Scientist: The target is a LysR family transcriptional regulator from Streptomyces: MTSQALNRLRAITKIPGYPSFAAAARSDGAETDSALRQRVIGVEKAIGFQIIDRSASPLASTERGREFLLEAQEILHAATDSEQLRER

The starting binder is: SPERRLAAFYQVGAILLALEHAGDDGDPLEAIRRLMSPEERAAYERISPDDPDARAVLYFEVFVRLQRESGFPSVLGAEDVFRLYRARLAALQ

The two are predicted to dock like this:
Amino acid sequence: MTSQALNRLRAITKIPGYPSFAAAARSDGAETDSALRQRVIGVEKAIGFQIIDRSASPLASTERGREFLLEAQEILHAATDSEQLRER
Amino acid sequence: SPERRLAAFYQVGAILLALEHAGDDGDPLEAIRRLMSPEERAAYERISPDDPDARAVLYFEVFVRLQRESGFPSVLGAEDVFRLYRARLAALQ
């Protein structure tokens, strides 16, 4: 598993709380609004439900999306801890 | 709920594999479909778009098969699969 896949998932987990996809993309620093938006759409299509409630302001998770995002953060935290240990 | 957390674990695992194999501009759904055997792909096509829980079970079966084929045997409970997935991520770093 490369850090690129982890970073792409991490960007999605950070979206709730931002006023827009553009704001979330700027926070990540490495991708455009369009790229982040298309990745979220692709993931939602693959899993079969929406994870981001686009009608909310600021953006929020859907009810089903909340469990997905919580689990994603658990996995990402584990991967980050391992990277830090290996870099020592 | 435990059932939703287990389904979420399967979905996250499959999405990470899909993002790994899709590349920068790839479609995660197409990446997952490429990972499927012909039988798994046929099963996927029979699952209603409105049944993400059945889809999650299929993704888990794809994940387990791929781990088994790479020399890692796994018929494990949810916690064991999650612990194993974390160990795999660490080993790839």
């Amino acid at each position: 598993m490369t850090s690129q896949a982890l970073n792409r998932l991490r960007a999605i987990t950070k979206i709730p709380g931002y006023p827009s996809f553009a704001a979330a993309a700027r926070s990540d620093g490495a991708e455009t609004d369009s790229a982040l938006r298309q990745r979220v759409i692709g993931v939602e299509k693959a899993i079969g439900f929406q994870i981001i409630d686009r009608s909310a302001s600021p953006l929020a998770s859907t009810e089903r999306g909340r469990e997905f995002l919580l689990e994603a953060q658990e996995i990402l935290h584990a991967a980050t801890d391992s990277e830090q240990l290996r870099e020592r | 709920s435990p059932e939703r957390r287990l389904a979420a674990f399967y979905q996250v695992g499959a999405i990470l594999l899909a993002l790994e194999h899709a590349g920068d501009d790839g479609d995660p759904l197409e990446a997952i479909r490429r990972l499927m055997s012909p039988e798994e792909r046929a099963a996927y096509e029979r699952i209603s778009p409105d049944d993400p829980d059945a889809r999650a079970v299929l993704y888990f079966e794809v994940f387990v098969r791929l781990q088994r084929e790479s020399g890692f045997p796994s018929v494990l409970g949810a916690e064991d699969v999650f612990r194993l997935y974390r160990a795999r991520l660490a080993a790839l770093q």

Colleague: All structures and outcomes here come from computation, not from an assay.

Scientist: Quick question: does p.Leu16Ala/p.Tyr85Phe/p.Leu89Arg make the binder bind the target better?

Colleague: No, predicted binding is far worse, with no reliable pose. Leu16, in the binder's first helix, rests against target Met1, Leu6 and Leu9, and alanine probably leaves that nonpolar patch uncovered. The two fifth-helix positions have no regular target contact, but their swaps could contribute.

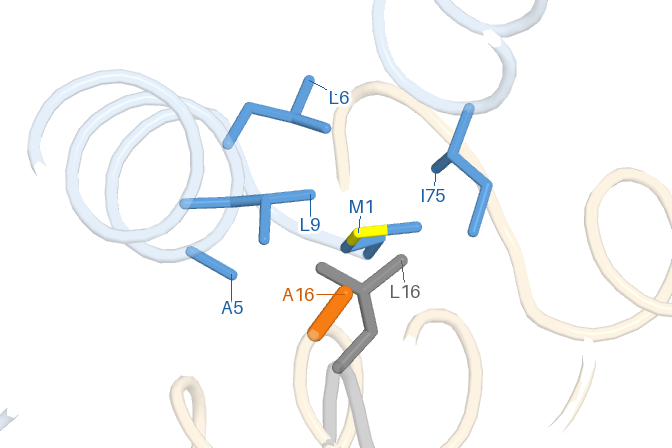
Binder p.Leu16Ala near target Met1, Leu6 and Leu9, with the old side chain gray, the new one orange and target residues blue. Each close-up shows one of several predicted models, with close polar atoms joined by dashes; the text follows the consensus of the predictions, so the two can differ.

Scientist: Does p.Arg5Pro/p.Leu17Val/p.Leu29Phe bring stronger binding than the parent sequence?

Colleague: No, modelled binding weakens sharply, and the placement is uncertain. Binder Arg5 forms a salt bridge with target Glu71; proline removes the charge and may distort the first helix. Binder Leu17 only grazes target Met1, while Leu29, in the second helix, lies against target Lys45 and Ala46.

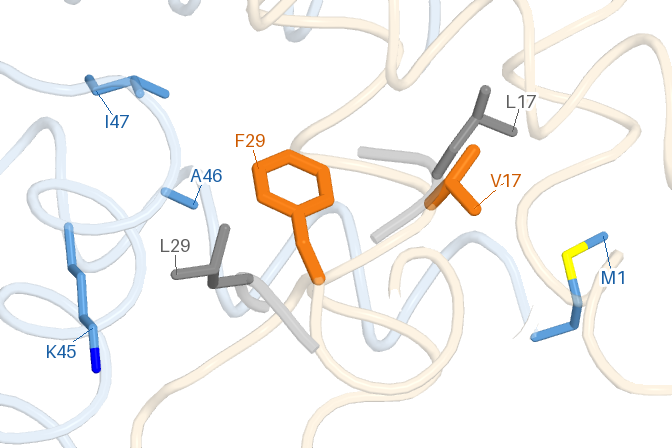
Binder p.Leu29Phe and p.Leu17Val with target Met1, Lys45 and Ala46.

Scientist: How does p.Ala8Tyr/p.Tyr85Leu/p.Gln93Tyr stack up against the parent sequence?

Colleague: Behind it in the prediction. In the first helix, Ala8 sits against target Glu67 and Glu71. Tyrosine reaches target Phe49 and Phe68 and hydrogen-bonds to Arg64, but binder Gln11 and Ile15 lose contact with those phenylalanines, suggesting that the ring displaces its neighbours. Binder Leu85 gains target Ile75, and position 93 stays uninvolved.

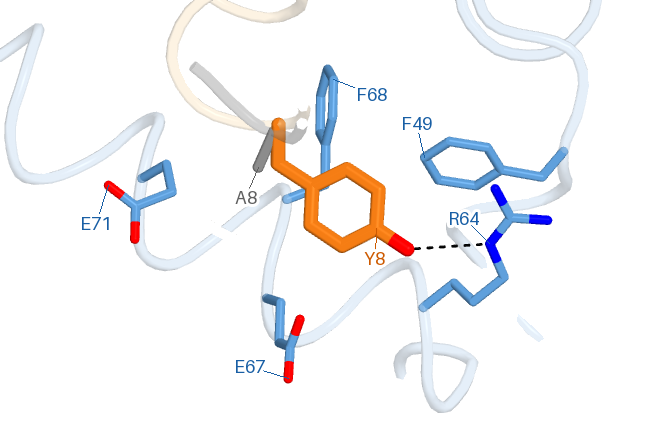
Binder p.Ala8Tyr with target Phe49, Arg64, Glu67 and Phe68.

Scientist: Does p.Ile15Gln/p.Gly23Ala/p.Arg86Ser improve binding?

Colleague: No, it is predicted to bind far worse, without a dependable pose. First-helix Ile15 nestles among target Val43, Ile47 and Phe68, a poor setting for a polar amide. The backbone of binder Gly23 hydrogen-bonds to target Arg8, and alanine could restrict that loop. Binder Arg86 has no lasting contact.

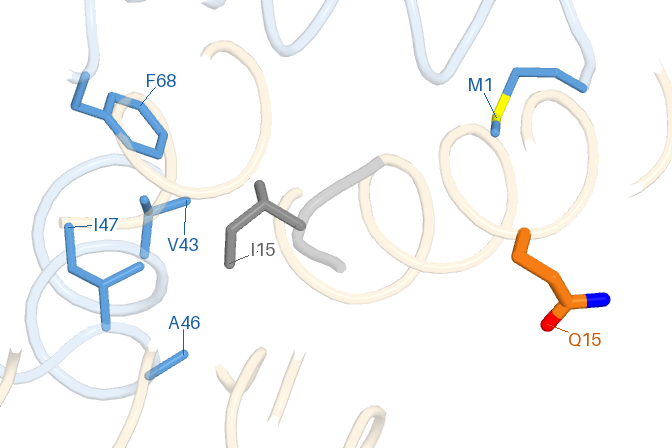
Binder p.Ile15Gln, laid onto the parent's pose, with target Val43, Ile47 and Phe68.

Scientist: Does p.Gly13Val/p.Tyr59Leu/p.Val75Ala give stronger binding?

Colleague: Yes, stronger binding is predicted, and this becomes the parent sequence. The binder's loop position 75, previously uninvolved, now meets target Leu6. Leucine at 59, in the fourth helix, gives up tyrosine's hydrogen bond to the target Ala46 backbone, but binder Tyr44 supplies one instead. Val13 makes no regular target contact and might stiffen the first helix. No single swap can take the credit.

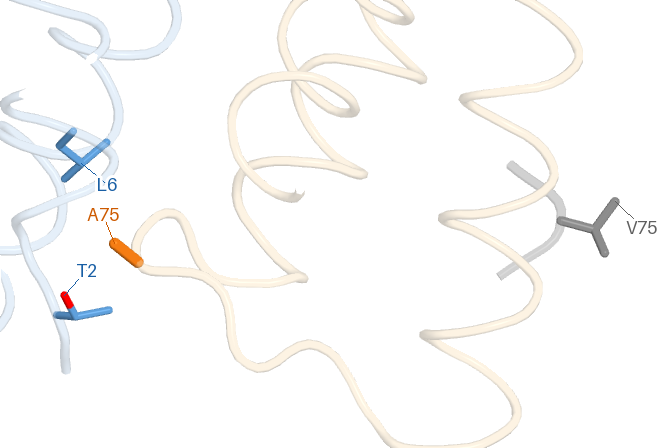
Binder p.Val75Ala, with the old binder laid onto the new pose, near target Thr2 and Leu6.

Scientist: How does p.Arg4Glu/p.Val12Ala/p.Asp24Glu compare with the new parent sequence?

Colleague: Far behind it in the model, with no convincing pose. First-helix Val12 fits among target Phe68, Glu71, Ala72 and Ile75, where alanine would leave a gap. Binder Arg4 pairs with target Glu67, which glutamate should repel. The third swap lengthens loop residue Asp24, the salt-bridge partner of target Arg8.

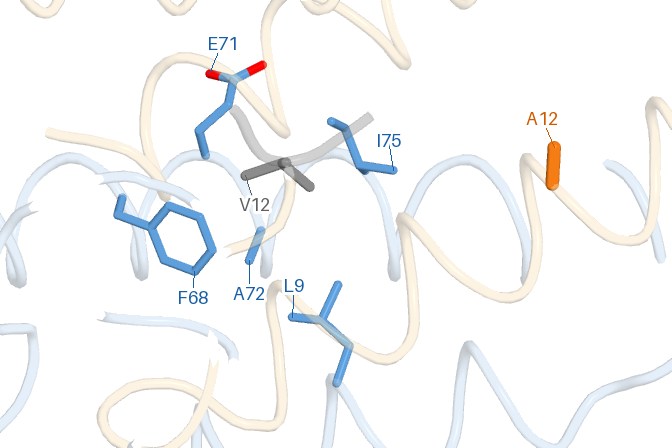
Binder p.Val12Ala, laid onto the parent's pose, with target Phe68, Ala72 and Ile75.

Scientist: Does p.Arg5Tyr/p.Leu19Tyr/p.Pro28Ile bind any better?

Colleague: No, computed binding is far worse. Binder position 5 loses its salt bridges to target Glu71 and Glu74. Further along that helix, Tyr19 loses leucine's contact with target Leu9 and its backbone hydrogen bond to Arg8. In the second helix, Ile28 keeps target Gly42 but loses Val43. Larger side chains here make fewer contacts.

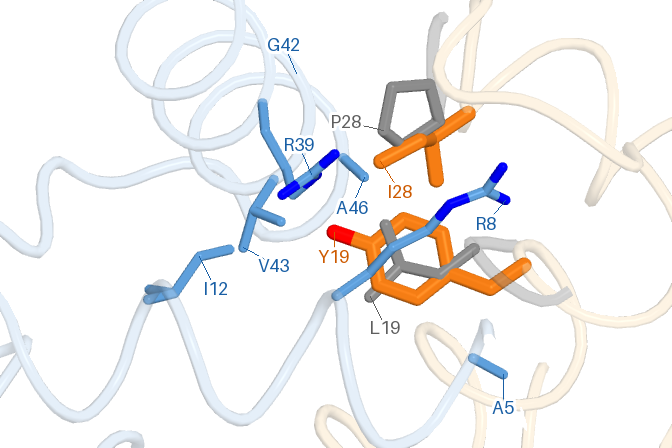
Binder p.Leu19Tyr and p.Pro28Ile with target Arg8, Arg39, Gly42 and Val43.

Scientist: Does p.Gln11Phe/p.Leu76Glu/p.Asp80Ser strengthen binding?

Colleague: No, predicted binding weakens. First-helix Phe11 touches the same target residues as glutamine: Ile47, Phe49 and Phe68. The cost may lie elsewhere, since glutamate at loop position 76 abandons nonpolar target Ile75 and Ala79, and serine at 80, in the fifth helix, loses the hydrogen bond to target Ser82.

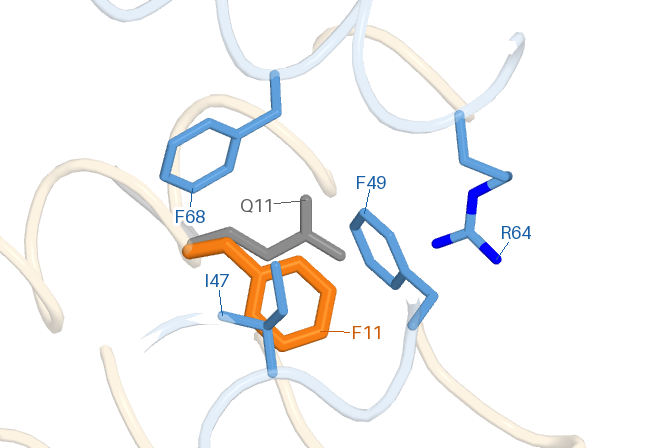
Binder p.Gln11Phe with target Ile47, Phe49 and Phe68.

Scientist: Where does p.Glu20Ile/p.Asp27Lys/p.Arg88Asp stand against the parent sequence?

Colleague: Far behind, by prediction, and its pose is unresolved. Fifth-helix Arg88 bridges to target Glu71 and Glu74, so aspartate probably turns attraction into repulsion. Binder Glu20 lies against target Thr2, and loop residue Asp27 just brushes target Gly42; both swaps also remove negative charge.

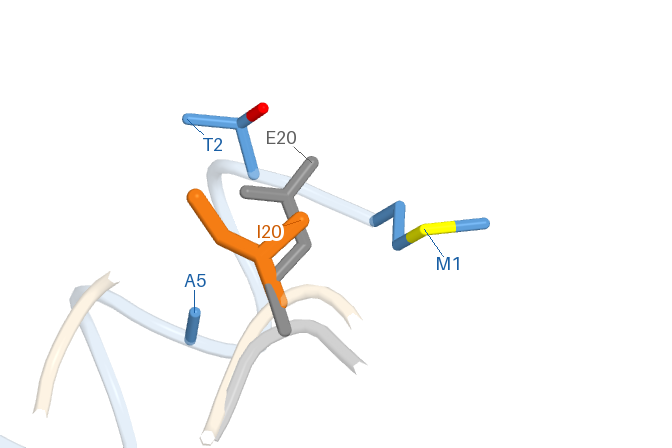
Binder p.Glu20Ile with target Met1, Thr2 and Ala5.

Scientist: Does p.Phe9Leu/p.Gly23Val/p.Asp24Glu make for better binding?

Colleague: No, it is expected to bind far worse, and no trustworthy pose emerges. First-helix Phe9 covers target Glu71 and Ile75, and leucine offers less surface. Branched valine may also strain the loop where binder Gly23 and Asp24 hold target Arg8.

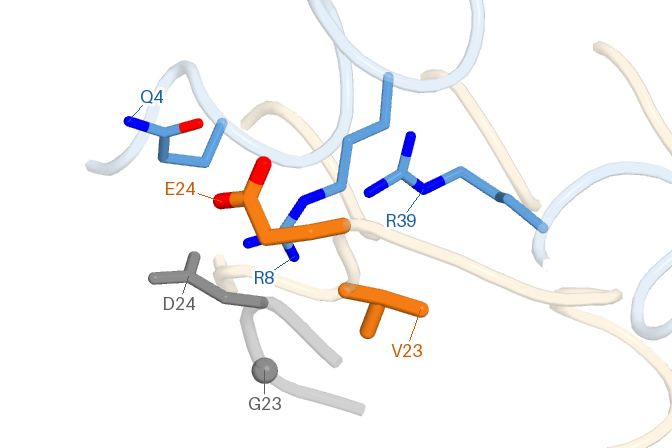
Binder p.Asp24Glu and p.Gly23Val, laid onto the parent's pose, with target Arg8 and Arg39.

Scientist: Does p.Asp24Glu/p.Leu29Gln/p.Gly77Pro bind more strongly than the parent sequence?

Colleague: Yes, modelled binding strengthens, so all three swaps carry forward. Binder Gln29 keeps target Ala46 and adds Lys45, a charged neighbour that may suit an amide. Pro77 grazes target Arg86 and could steady its loop. Yet binder Glu24 loses the salt bridge to target Arg8 and the backbone hydrogen bond to Arg39, so contacts don't fully explain the gain. The earlier drops with p.Asp24Glu probably owe more to its companion swaps.

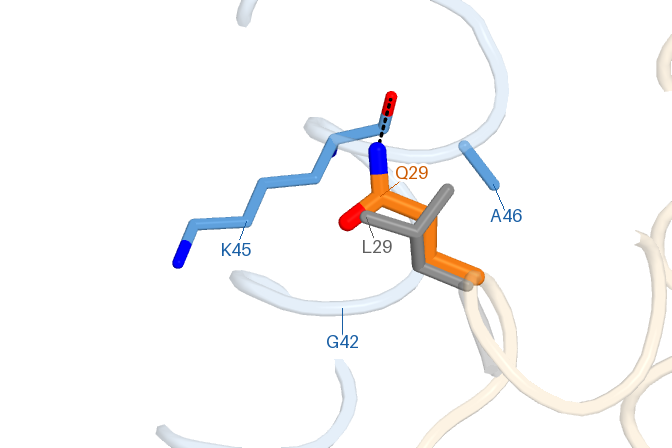
Binder p.Leu29Gln with target Gly42, Lys45 and Ala46.

Scientist: How does p.Ala8Lys/p.Gly23Trp/p.Asp27His measure up to this parent sequence?

Colleague: Far behind in predicted binding, with no settled pose. Lysine at 8 might seem suited to target Glu71, but space may be tight, as tyrosine also suggests. Tryptophan replaces the loop glycine bonded to target Arg8, while binder Asp27 has little contact to lose.

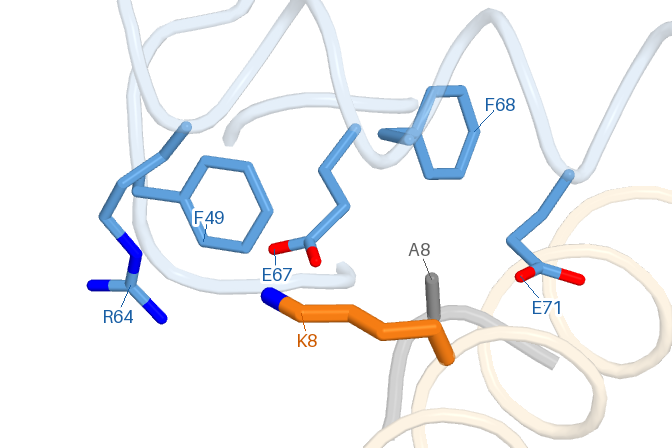
Binder p.Ala8Lys with target Glu67, Phe68 and Glu71.

Scientist: Does p.Val12Ala/p.Leu17Arg/p.Pro52Val help binding?

Colleague: No, computed binding is far worse, and the pose is unreliable. Shrinking binder Val12 again probably underfills the hollow by target Phe68 and Ile75. Fourth-helix Pro52 leans on target Phe49, which valine could disturb, and binder Leu17 has no consistent contact.

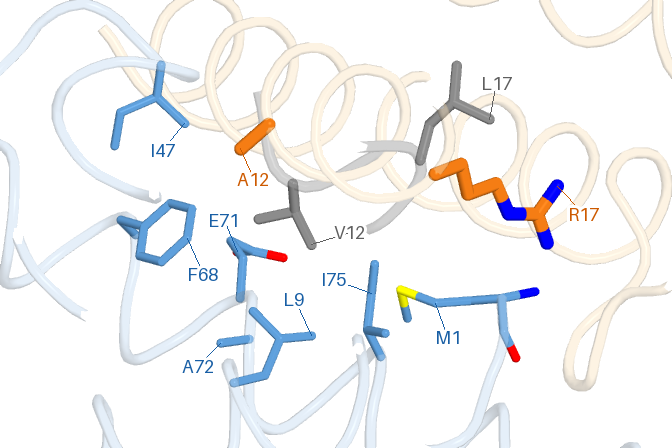
Binder p.Val12Ala and p.Leu17Arg with target Met1, Phe68, Ala72 and Ile75.

Scientist: Does p.Val12Ala/p.Ile32Leu/p.Asp80Thr lead to stronger binding?

Colleague: No, predicted binding falls steeply, again without a credible pose. Second-helix Ile32 hardly touches target Ala46, and binder Asp80 hydrogen-bonds to target Ser82. The recurring loss of valine at 12 is the likeliest cause, though it never comes alone.

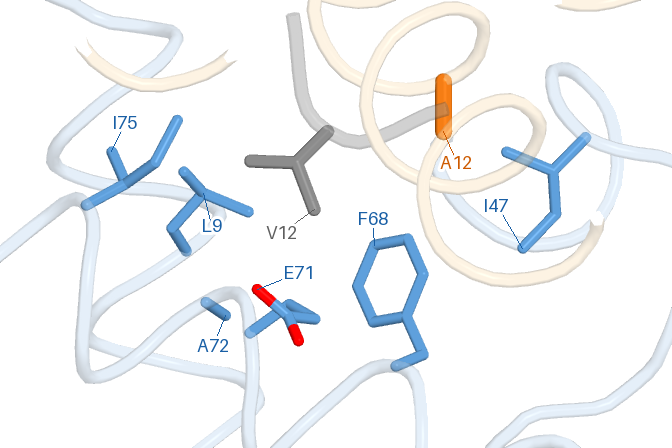
Binder p.Val12Ala with target Phe68, Glu71, Ala72 and Ile75.

Scientist: How does p.Ile32Tyr/p.Pro77Arg/p.Leu84Val fare against the parent sequence?

Colleague: Roughly level in the prediction, so the parent sequence stays. Binder Tyr32 settles against target Ala46, while Arg77 skims target Ser82 and fifth-helix Val84 skims Glu71, Ile75 and Ala78. Binder Gln11 and Leu19 lose some packing, perhaps offsetting tyrosine's contact. These peripheral positions seem tolerant.

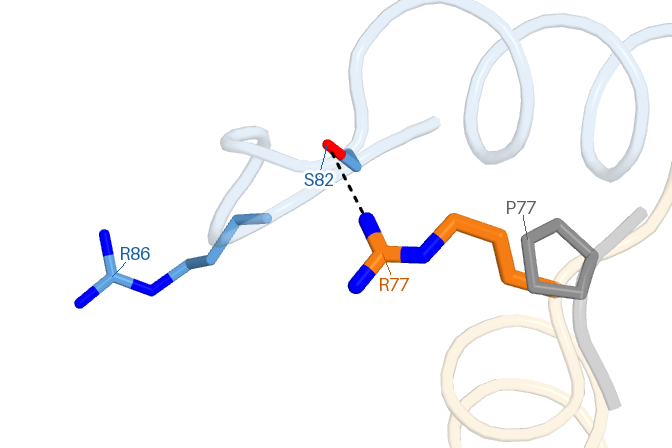
Binder p.Pro77Arg with target Ser82 and Arg86.

Scientist: Does p.Arg4Glu/p.Val12Ala/p.Ile32Leu bind the target better?

Colleague: No, it binds far worse in the model, which finds no firm pose. Binder position 4 again sets a like charge against target Glu67, and position 12 loses nonpolar bulk. Either could outweigh the mild swap at 32.

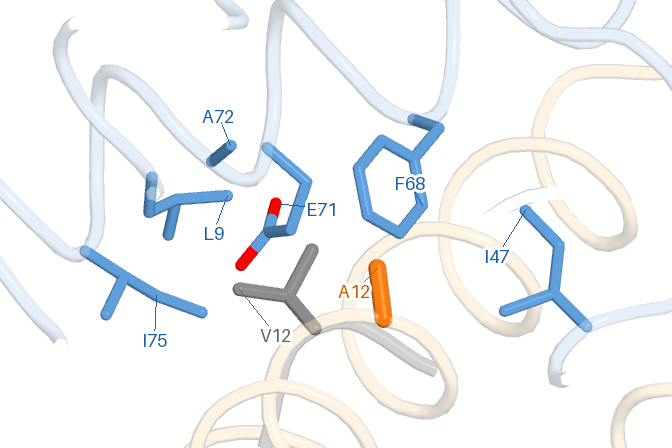
Binder p.Val12Ala, laid onto the parent's pose, with target Phe68, Ala72 and Ile75.

Scientist: Does p.Arg4Gln/p.Phe9Thr/p.Glu20Ala produce stronger binding?

Colleague: No, expected binding weakens greatly. Binder Gln4 loses the salt bridge to target Glu67. Thr9 hydrogen-bonds to target Glu71 but lets go of Ile75, and binder Arg5 loses its salt bridges too. Position 20 remains marginal. A new hydrogen bond apparently cannot replace that packing and charge pairing.

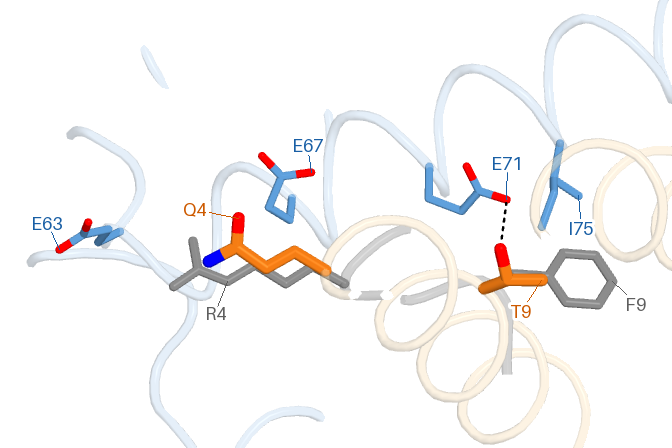
Binder p.Phe9Thr and p.Arg4Gln with target Glu67, Glu71 and Ile75.

Scientist: How does p.Arg5Ile/p.Glu24Thr/p.Ala75Ser compare with the parent sequence?

Colleague: Far behind it as predicted, with the placement in doubt. Like proline and tyrosine at binder position 5, isoleucine cannot pair with target Glu71 and Glu74. Serine at 75 puts a hydroxyl by nonpolar target Leu6, while binder Glu24 has only glancing contacts to lose.

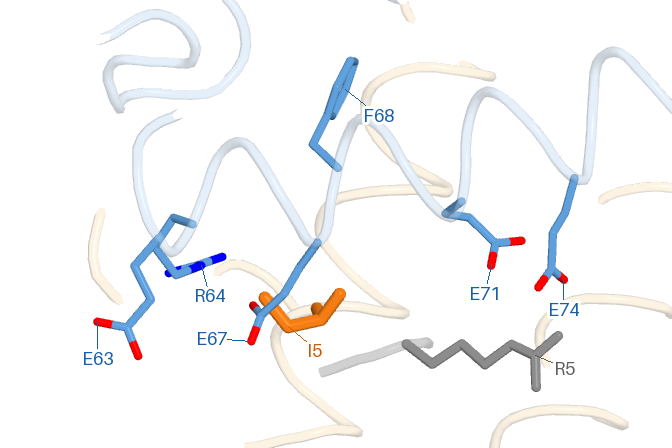
Binder p.Arg5Ile, laid onto the parent's pose, with target Glu71 and Glu74.

Scientist: Does p.Glu20Gln/p.Leu59Phe/p.Leu76Ile improve binding?

Colleague: No, predicted binding is worse. Binder Gln20 gains target Thr2, Ile76 adds target Ile75, and Phe59 still only brushes target Ala46. Binder Arg55 replaces Tyr44 in bonding to that alanine's backbone, and Gln11 loses target Ile47. These mixed changes don't clearly explain the drop.

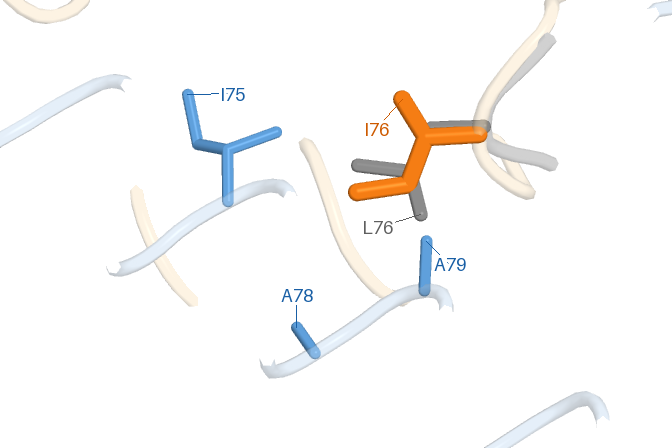
Binder p.Leu76Ile with target Ile75, Ala78 and Ala79.

Scientist: Which design comes out best overall?

Colleague: The one carrying p.Gly13Val/p.Asp24Glu/p.Leu29Gln/p.Tyr59Leu/p.Val75Ala/p.Gly77Pro, predicted to bind far better than the start, with a confidently modelled interface: SPERRLAAFYQVVAILLALEHAGEDGDPQEAIRRLMSPEERAAYERISPDDPDARAVLLFEVFVRLQRESGFPSALPAEDVFRLYRARLAALQ

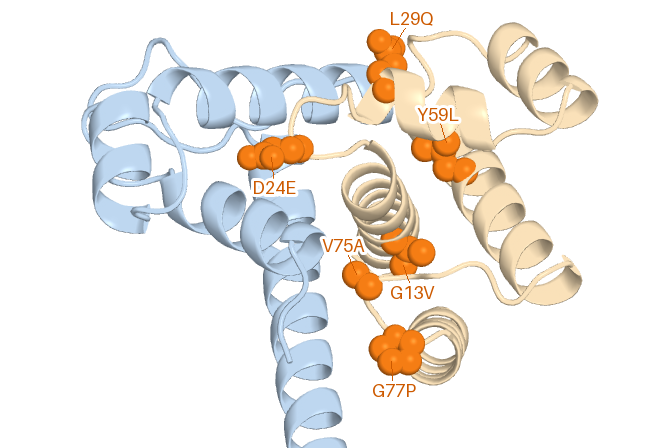
The whole final complex, with the target pale blue, the binder pale orange and side chains that differ from the start as orange spheres.

Scientist: What does this target want from a binder?

Colleague: The predictions favor a closely fitting nonpolar face on the first helix: binder Phe9 and Val12 against target Ile75, Val12 and Ile15 against target Phe68, and Leu16 and Leu19 against target Leu9. They favor positive binder residues at 4, 5 and 88, facing target Glu67, Glu71 and Glu74, a small residue at 8, and glycine at 23 beside target Arg8. At the rim, the best design has binder Gln29 by target Lys45, Ala75 on target Leu6 and Leu76 on target Ala79.

They argue against shrinking the nonpolar core or making it polar, removing or reversing those positive charges, and adding bulk at 8 or 23. Because the swaps come in groups, each positional preference remains an inference.